# Side-chain requirements for a nanobody against a MOR1-like protein

The target is a MOR1-like protein from the fabids, a group of flowering plants, and the sequence used here may represent a single domain of it.

Target sequence: MPRVLAGTNGPTDWNEALDIISFGSPEQSVEGMKVVCHELTQATNDPEGSAMDELIKDADRLVSCLANKVAKTFDFSLTGASSRSCKYVLNTLMQTFQNKRLAYAVKESTLDSLIIELLMWLLDERVPHMDDGSQLLKALNVLMLKILDNADRTSSFVVLINLLRPLDP

The site is mostly helical. One stretch of the target presents Lys34, Val35, His38 and Thr41, and another runs from Arg84 through Lys87, Tyr88, Asn91, Met94 and Gln95 to Gln98. Gln135, Ala139 and Lys146 extend this surface, while loops contribute Arg3, Asp131 and Asp132. The binder is a nanobody of 118 residues, numbered sequentially along the chain rather than by an antibody scheme.

Starting design: QVQLQESGGGLVQAGGSLRLSCAASGTISSENEMGWYRQAPGKEREFVATISYYGLADYADSVKGRFTISRDNAKNTVYLQMNSLKPEDTAVYYCAVLDIYRPEDDYWGQGTQVTVSS

Folding the sequences together gives this model.
């Protein structure tokens, strides 16, 4: 059964995809995330090409825009809406941080913002009651572990320590 | 080429359970989702469930809470656990490997019949 998804009414390249992720609604941003996932896969599967080198130059911008979208998708789903956009943003982040070269290129300030955002949702008592909330909690946990494994270890460790210090000086 | 082989269909009474399996031969890209669609007589094929390489699942509203999709990436196999089956779940169930960007690159199985008697 054929289906027509990306390319009909969605972004056609990387920059258009990041724009719709940054400025679109949670539902619109899904189409941008499909393009991002596709580009990440193509670059990973072409180790002799330069595509991954180009994506690494944009790693921080990608992660910054995805990190900002996490809150918007979770807020959208908390209104009673579908968690589909939540799943897409978490999936895109998982694929991003699966690649160690890309993960290592993310700046400490961007990691700080992302880790804080993920931790706040992981601890939010409303999340288990969202559409597919248990699935979202598992995904948040898995993503956090993937970030800690694959991003700059020093930056990740510093961010986690700083989060804990305000609770028990 | 990817070939898909479904199994686990059959006849079951309302309220019962079935577990479908679908093994894929060949190489599956990490961007591909695996999933299940169904087609009842006289109706169009409809979405049932998908699961990403990283384990995030999505479900049709009509099956949410009753069906669970899972995936074993090492075996290139997707499963559909169907609980609390209803007569309206009667259909041919098709396994799919879906390219989220290029639908022309989708692969489909031959289908397995699920019949739920009242």
């Amino acid at each position: 059964m054929p289906r027509v998804l990306a390319g009909t009414n969605g972004p056609t390249d990387w920059n258009e995809a990041l724009d719709i992720i940054s400025f679109g609604s949670p539902e619109q941003s899904v189409e941008g995330m499909k393009v991002v996932c596709h580009e990440l896969t193509q670059a990973t599967n072409d180790p002799e090409g330069s595509a991954m080198d180009e994506l690494i130059k944009d790693a921080d911008r990608l992660v910054s825009c995805l990190a900002n979208k996490v809150a918007k998708t979770f807020d959208f789903s908390l209104t009673g809406a579908s968690s589909r956009s939540c799943k897409y943003v978490l999936n895109t982040l998982m694929q991003t941080f699966q690649n160690k070269r890309l993960a290592y290129a993310v700046k400490e300030s961007t990691l700080d913002s992302l880790i804080i955002e993920l931790l706040m949702w992981l601890l939010d008592e409303r999340v288990p009651h969202m559409d597919d909330g248990s699935q979202l909690l598992k995904a948040l946990n898995v993503l956090m572990l993937k970030i800690l494994d694959n991003a700059d270890r020093t930056s990740s460790f510093v961010v986690l320590i700083n989060l804990l210090r305000p609770l028990d000086p | 080429q990817v070939q898909l082989q479904e199994s686990g269909g059959g006849l079951v009474q309302a309220g019962g359970s079935l577990r479908l399996s679908c093994a894929a031969s060949g190489t599956i890209s990490s961007e591909n989702e695996m999933g299940w669609y169904r087609q009842a007589p006289g109706k169009e094929r409809e979405f049932v469930a998908t699961i990403s390489y990283y384990g995030l699942a999505d479900y049709a509203d009509s099956v949410k809470g009753r069906f669970t999709i899972s995936r074993d990436n090492a075996k290139n196999t997707v499963y559909l656990q169907m609980n609390s089956l209803k007569p309206e779940d009667t259909a041919v169930y098709y396994c799919a490997v879906l390219d989220i960007y290029r639908p022309e690159d989708d692969y489909w199985g031959q289908g397995t019949q699920v019949t739920v008697s009242s």

None of these binders has been made or assayed, and every structure and binding effect is a prediction. Initially, the binder's CDR2 loop lies along the target's Lys87 to Gln95, CDR3 spans the target's Arg3, Lys34 and His38, and CDR1 touches the target's Thr41. Each mutant is built on, and compared with, the incumbent, the best design up to that point.

## CDR3 and CDR1 against the target's N-terminal region

Relative to the starting design, Ile100Pro improves predicted binding and becomes the incumbent. Proline packs against the target's Lys34 just as isoleucine does, but the binder's Glu33 gains a hydrogen bond to the target's Tyr88. Since proline restricts the backbone, the benefit may come from holding CDR3 in a shape that suits its neighbours.

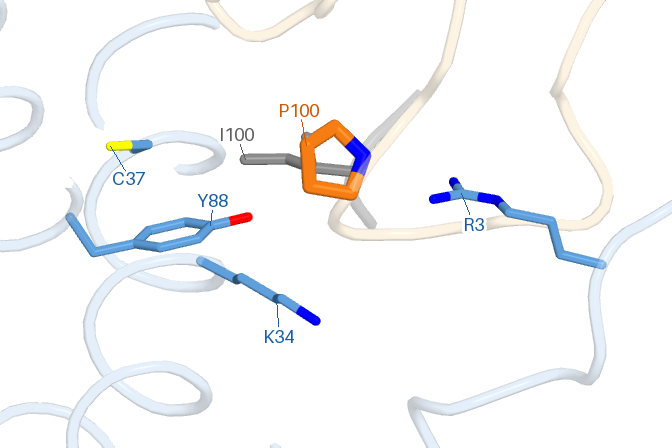
Ile100Pro near the target's Lys34, Cys37 and Tyr88, with the old side chain in gray, the new one in orange and target residues in blue. Each close-up shows one of several predicted models, with close polar atoms joined by dashes; some don't hold up in repeat predictions, and the text doesn't count them.

Applied to this binder, Pro103Trp is predicted to be highly detrimental. The CDR3 proline rests against the target's Arg3 and Leu5, whereas the tryptophan mutant cannot be placed on the target with confidence. The bulk of the indole, the loss of a backbone constraint, or both could be responsible.

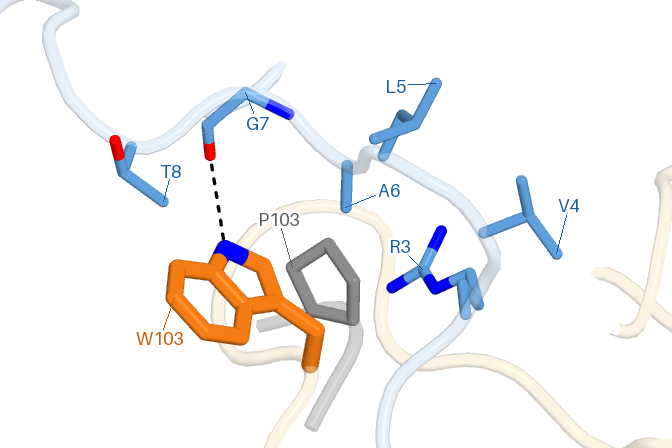
Pro103Trp beside the target's Arg3 to Thr8.

According to the model, Asp106Asn likely has little effect on binding, and the incumbent stays. Neutralizing this CDR3 aspartate removes its salt bridge to the target's Arg3, and the binder's Leu98, Asp99 and Pro103 lose their contacts with that arginine too. That so much can go at so little cost suggests that the hold on Arg3 is not essential.

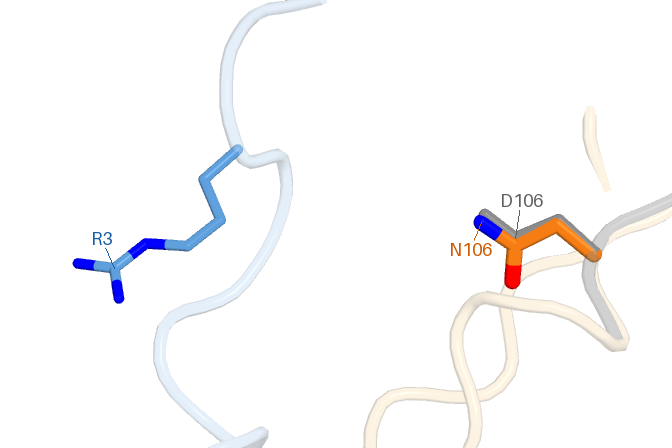
Asp106Asn and the target's Arg3.

With Tyr101Arg, predicted binding deteriorates sharply. The arginine keeps the tyrosine's packing on the target's Val35 and His38 and also reaches the target's Lys34, but the binder's Glu33 loses its bond to the target's Tyr88, and the binder's Pro103 leaves the target's Arg3. A flexible cation is probably a poor replacement for an aromatic ring beside a valine, a histidine and a positively charged lysine.

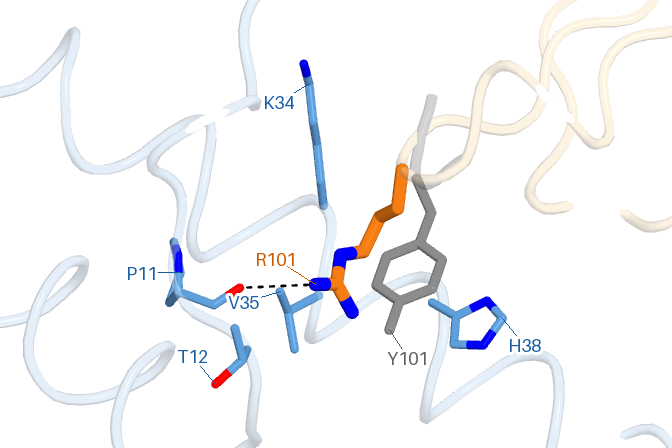
Tyr101Arg among the target's Lys34, Val35 and His38.

In CDR1, Ser29Tyr is predicted to be detrimental to binding. Serine only grazes the target's Thr41, while tyrosine packs on both Thr41 and Asn45, and the binder's Pro100 and Tyr101 add contacts with the target's Cys37 and Lys34, respectively. However, the binder's Glu31 gives up its hydrogen bond to the target's His38 and its packing on Thr41, touching the target's Gln98 instead, and the bond from the binder's Glu33 to the target's Tyr88 disappears. The larger residue seems to gain surface at the expense of more useful polar interactions.

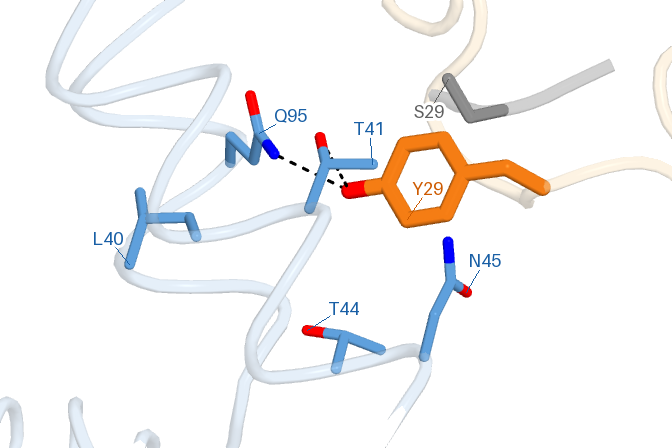
Ser29Tyr near the target's Thr41, Thr44 and Asn45.

The computed result for Leu98Phe is that it likely diminishes binding severely. This CDR3 leucine packs against the target's Arg3, and with phenylalanine no reliable complex emerges. Because Asp106Asn loses the same contact harmlessly, the likelier difficulty is fitting a larger, rigid ring at the base of the loop.

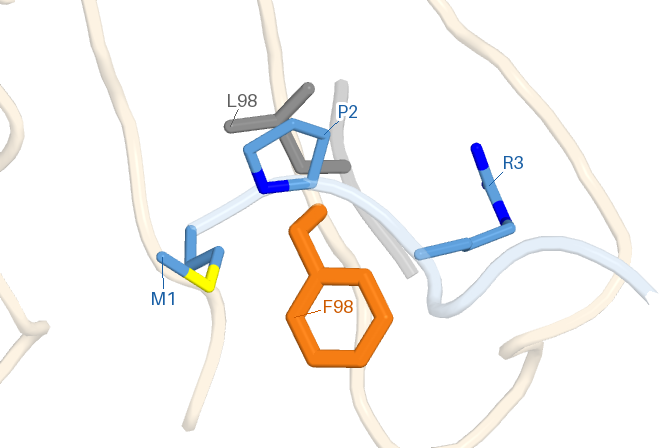
Leu98Phe beside the target's Met1, Pro2 and Arg3.

For Asp106Tyr, predicted binding falls below that of the incumbent. The salt bridge to the target's Arg3 goes, and tyrosine finds no lasting partner. The binder's Leu98 and Asp99 also release that arginine, and its framework Arg45 leaves the target's Met1. Asparagine sacrifices the same charge without penalty, so the bulk of tyrosine may be the cause, although the contacts do not settle the matter.

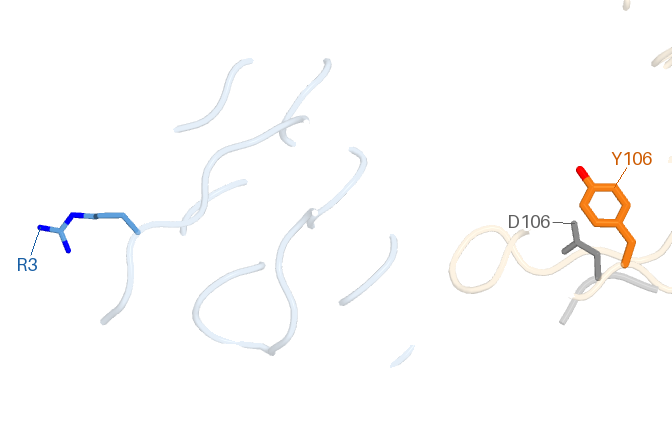
Asp106Tyr and the target's Arg3.

## CDR2 along the Lys87 helix

The double substitution Tyr54Phe/Leu56Val is predicted to be strongly detrimental. At position 54, packing on the target's Met94 and Gln95 persists, while the target's Lys146 is exchanged for Asn91 and Gln98. At position 56, leucine spans the target's Lys87, Leu90, Asn91 and Ala139, but valine reaches only Lys87. Farther away, the binder's Lys64, Pro100 and Pro103 lose the target's Asp132, Lys34 and Arg3, respectively. This mutant alone cannot apportion the loss between its substitutions.

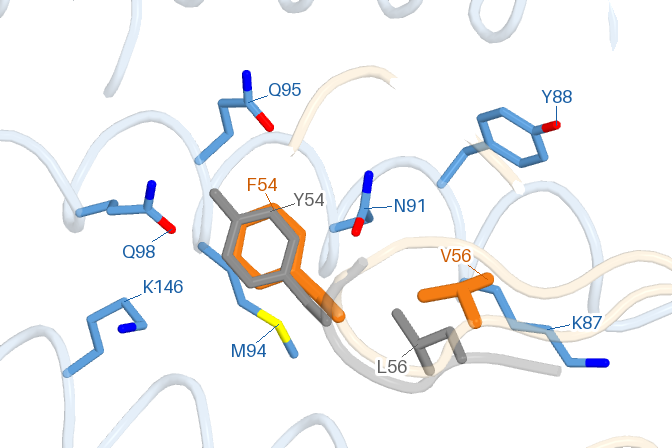
Tyr54Phe/Leu56Val along the target's Lys87, Asn91, Met94, Gln95 and Lys146.

From the modelling, Leu56Thr likely weakens binding greatly. Leucine's packing between the target's Lys87, Leu90, Asn91 and Ala139 gives way to a complex with no dependable arrangement. Threonine, like valine, is shorter than leucine and branches next to the backbone, and it also carries a hydroxyl. The site appears to need a nonpolar side chain with leucine's reach.

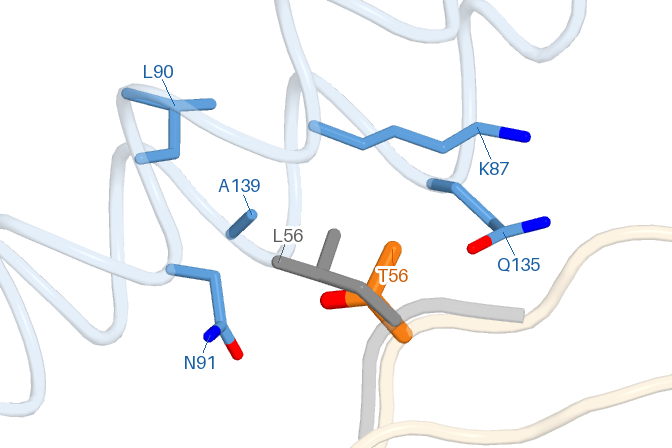
Leu56Thr laid onto the earlier design's pose, with the target's Lys87, Leu90, Asn91 and Ala139.

Measured against the incumbent's prediction, Tyr54Met causes a steep decline in computed binding. Tyrosine lies against the target's Met94, Gln95 and Lys146, whereas the methionine mutant has no well-defined bound position. Hydrophobicity alone seems insufficient here, perhaps because a flexible chain cannot offer these long side chains the flat face of a ring.

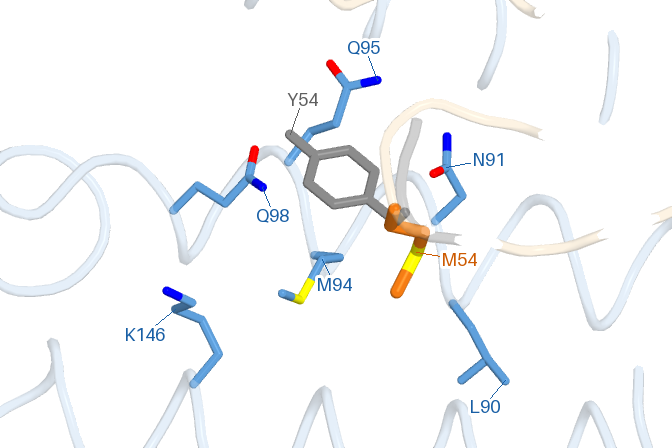
Tyr54Met near the target's Met94, Gln95 and Lys146.

Asp58Thr is predicted to be very harmful to binding. The aspartate forms a salt bridge with the target's Lys87 but also sits close to the like charge of the target's Asp132. Threonine removes both the attraction and the repulsion, and the model no longer docks the binder convincingly, which suggests that the salt bridge matters more.

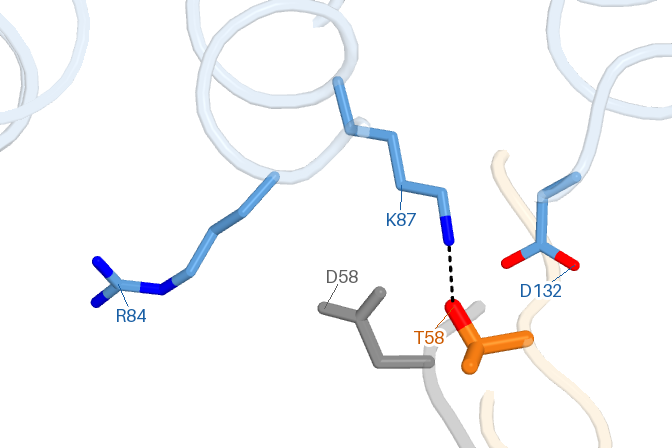
Asp58Thr with the target's Arg84, Lys87 and Asp132.

On its own, the model indicates, Tyr54Phe likely enhances binding, and it is carried forward alongside Pro100. Phenylalanine retains the packing on the target's Met94, Gln95 and Lys146 and adds Gln98, while the binder's Ser30 gains a hydrogen bond to the target's Gln95. The ring appears to be the useful part of tyrosine, and it may sit better without the hydroxyl. This result also points to Leu56Val as the harmful member of the earlier pair.

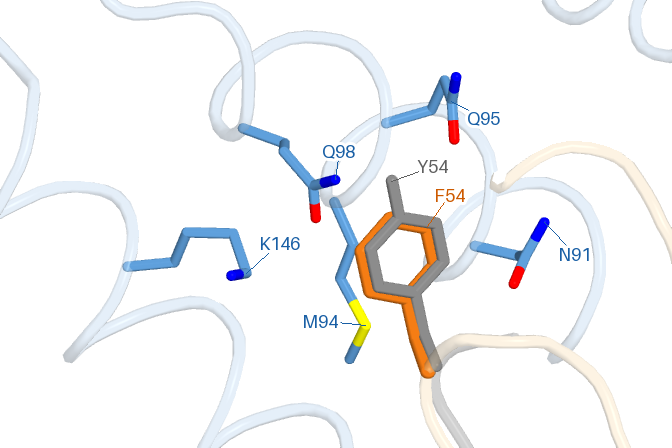
Tyr54Phe against the target's Met94, Gln95, Gln98 and Lys146.

## Polar contacts and packing across the three loops

Relative to the new incumbent, Glu33Asp worsens predicted binding. In that incumbent, this CDR1 glutamate makes only marginal contact with the target's Tyr88, and the shorter aspartate has no stable contact at all. The binder's Ser30 loses its bond to the target's Gln95, and its Glu31 detaches from the target's His38. New contacts from the binder's Tyr37, Phe47 and Asp99 to the target's Arg3, Met1 and His38, respectively, do not compensate. Shortening the side chain may shift how CDR1 sits as a whole.

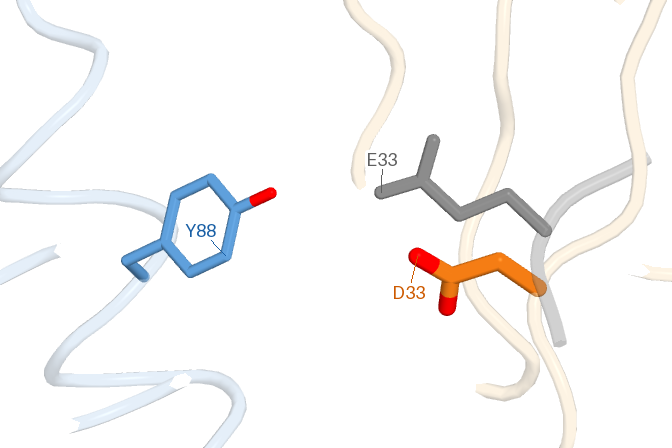
Glu33Asp and the target's Tyr88.

Applied together in CDR2, the substitutions Tyr53Thr/Phe54Gln are predicted to be severely detrimental. Tyr53 merely brushes the target's Gln98, whereas Phe54 packs on the target's Met94, Gln95, Gln98 and Lys146. Without both rings, the complex cannot be modelled confidently. The outcome is consistent with an aromatic requirement at position 54, but a contribution from position 53 cannot be excluded.

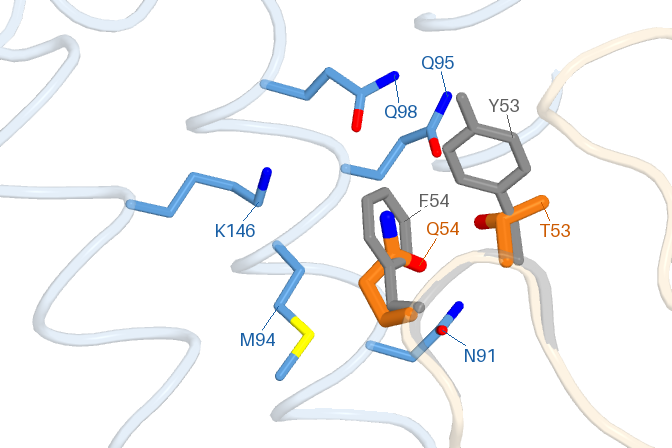
Tyr53Thr/Phe54Gln laid onto the earlier design's pose, with the target's Met94, Gln95, Gln98 and Lys146.

By the model's account, Asp58Glu/Asp99Asn likely strengthens binding, and both substitutions enter the incumbent. Glutamate preserves the salt bridge to the target's Lys87 and adds packing on the target's Arg84 and Lys87, although it remains near the target's Asp132. Asparagine keeps the backbone hydrogen bond from position 99 to the target's Arg3, which needs no side-chain charge. The visible gain lies at position 58, but neither substitution is examined alone, so the credit belongs to the pair.

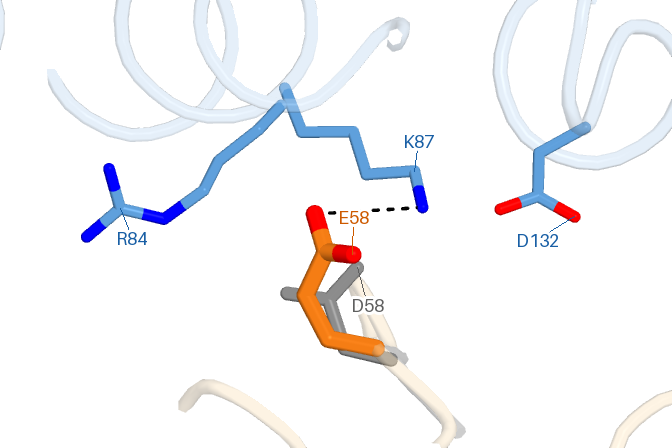
Asp58Glu with the target's Arg84, Lys87 and Asp132.

With Pro100Leu, computed binding deteriorates. Leucine still packs on the target's Lys34 and extends to its Tyr88, but the hydrogen bond between that tyrosine and the binder's Glu33, present in the incumbent, is lost. Isoleucine at this position also lacks the bond, suggesting that the compact proline ring leaves room for it or shapes the loop in its favor.

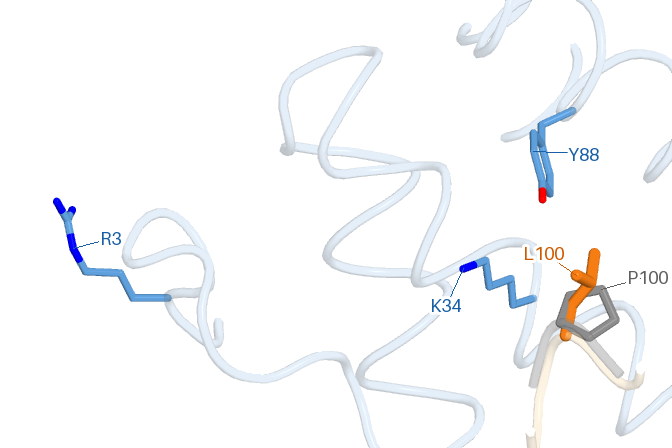
Pro100Leu near the target's Lys34 and Tyr88.

The charge reversal Glu31Lys in CDR1 is predicted to be markedly detrimental. Like glutamate, lysine forms a hydrogen bond with the target's His38 and packs on its Thr41. It loses the packing on His38, while the binder's Leu56 gains the target's Met94. These modest changes hardly explain so large an effect, and a local preference for negative charge is a plausible but unproven reason.

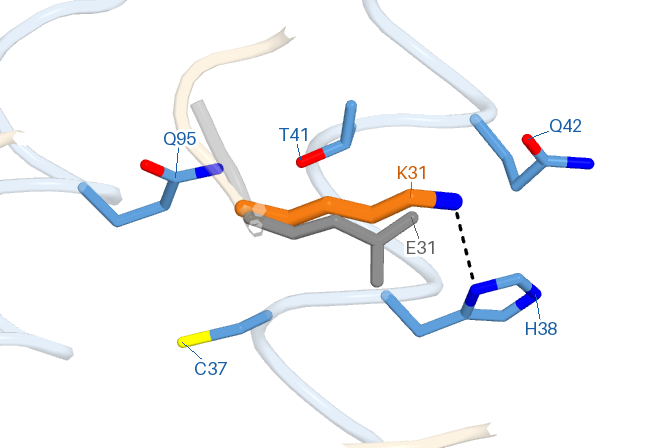
Glu31Lys beside the target's His38, Thr41 and Gln42.

The model suggests that Tyr59Ser likely leaves binding about the same, and it is not adopted. This CDR2 tyrosine has only a glancing contact with the target's Gln135, and serine makes no persistent one. The binder's Leu56 again picks up the target's Met94. Position 59 appears peripheral, since removing a whole ring costs so little.

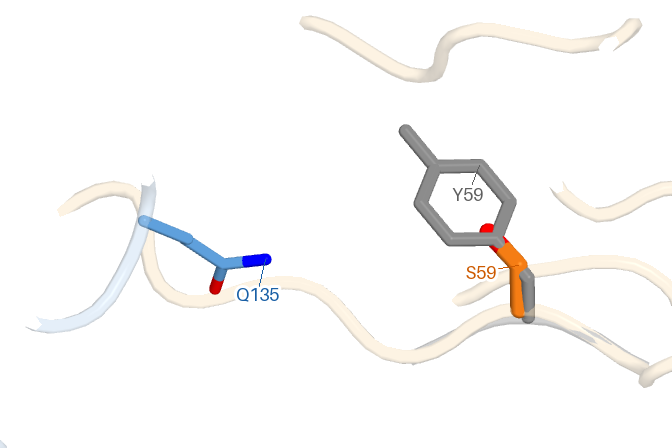
Tyr59Ser and the target's Gln135.

## The assembled interface

The best design carries Tyr54Phe/Asp58Glu/Asp99Asn/Ile100Pro. It is predicted to bind far better than the starting nanobody, and its interface is modelled with confidence.

Final design: QVQLQESGGGLVQAGGSLRLSCAASGTISSENEMGWYRQAPGKEREFVATISYFGLAEYADSVKGRFTISRDNAKNTVYLQMNSLKPEDTAVYYCAVLNPYRPEDDYWGQGTQVTVSS

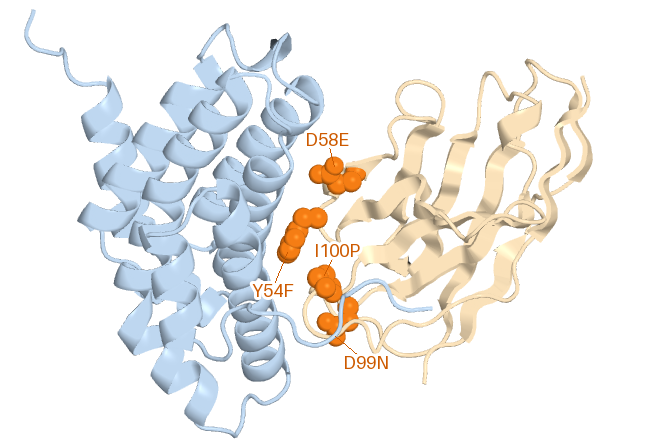
The whole final complex, with the target in pale blue, the binder in pale orange and the side chains that differ from the start as orange spheres.

The predictions favor a binder anchored through CDR2. Position 54 calls for an aromatic ring, preferably phenylalanine, against the target's Met94, Gln95, Gln98 and Lys146. Position 56 calls for leucine among the target's Lys87, Asn91 and Ala139, and position 58 for an acid paired with the target's Lys87. Around these, the final model retains hydrogen bonds from the binder's Ser52 to the target's Asn91 and from the backbone of its Ala57 to the target's Lys87 and Gln135. Salt bridges also join its framework Lys64 to the target's Asp131 and Asp132, although none of these three binder positions is varied.

In CDR1, the predictions favor a small residue at position 29 and glutamates at 31 and 33, facing the target's His38 and Tyr88. In CDR3 they favor proline at 100 against the target's Lys34 and tyrosine at 101 against its Val35 and His38. The charge at binder position 106 and the ring at 59 appear dispensable. The changes to avoid are bulky aromatics at binder positions 29, 98, 103 and 106, positive charge at 31 and 101, shorter side chains at 33 and 56, and loss of the ring at 54 or the acid at 58.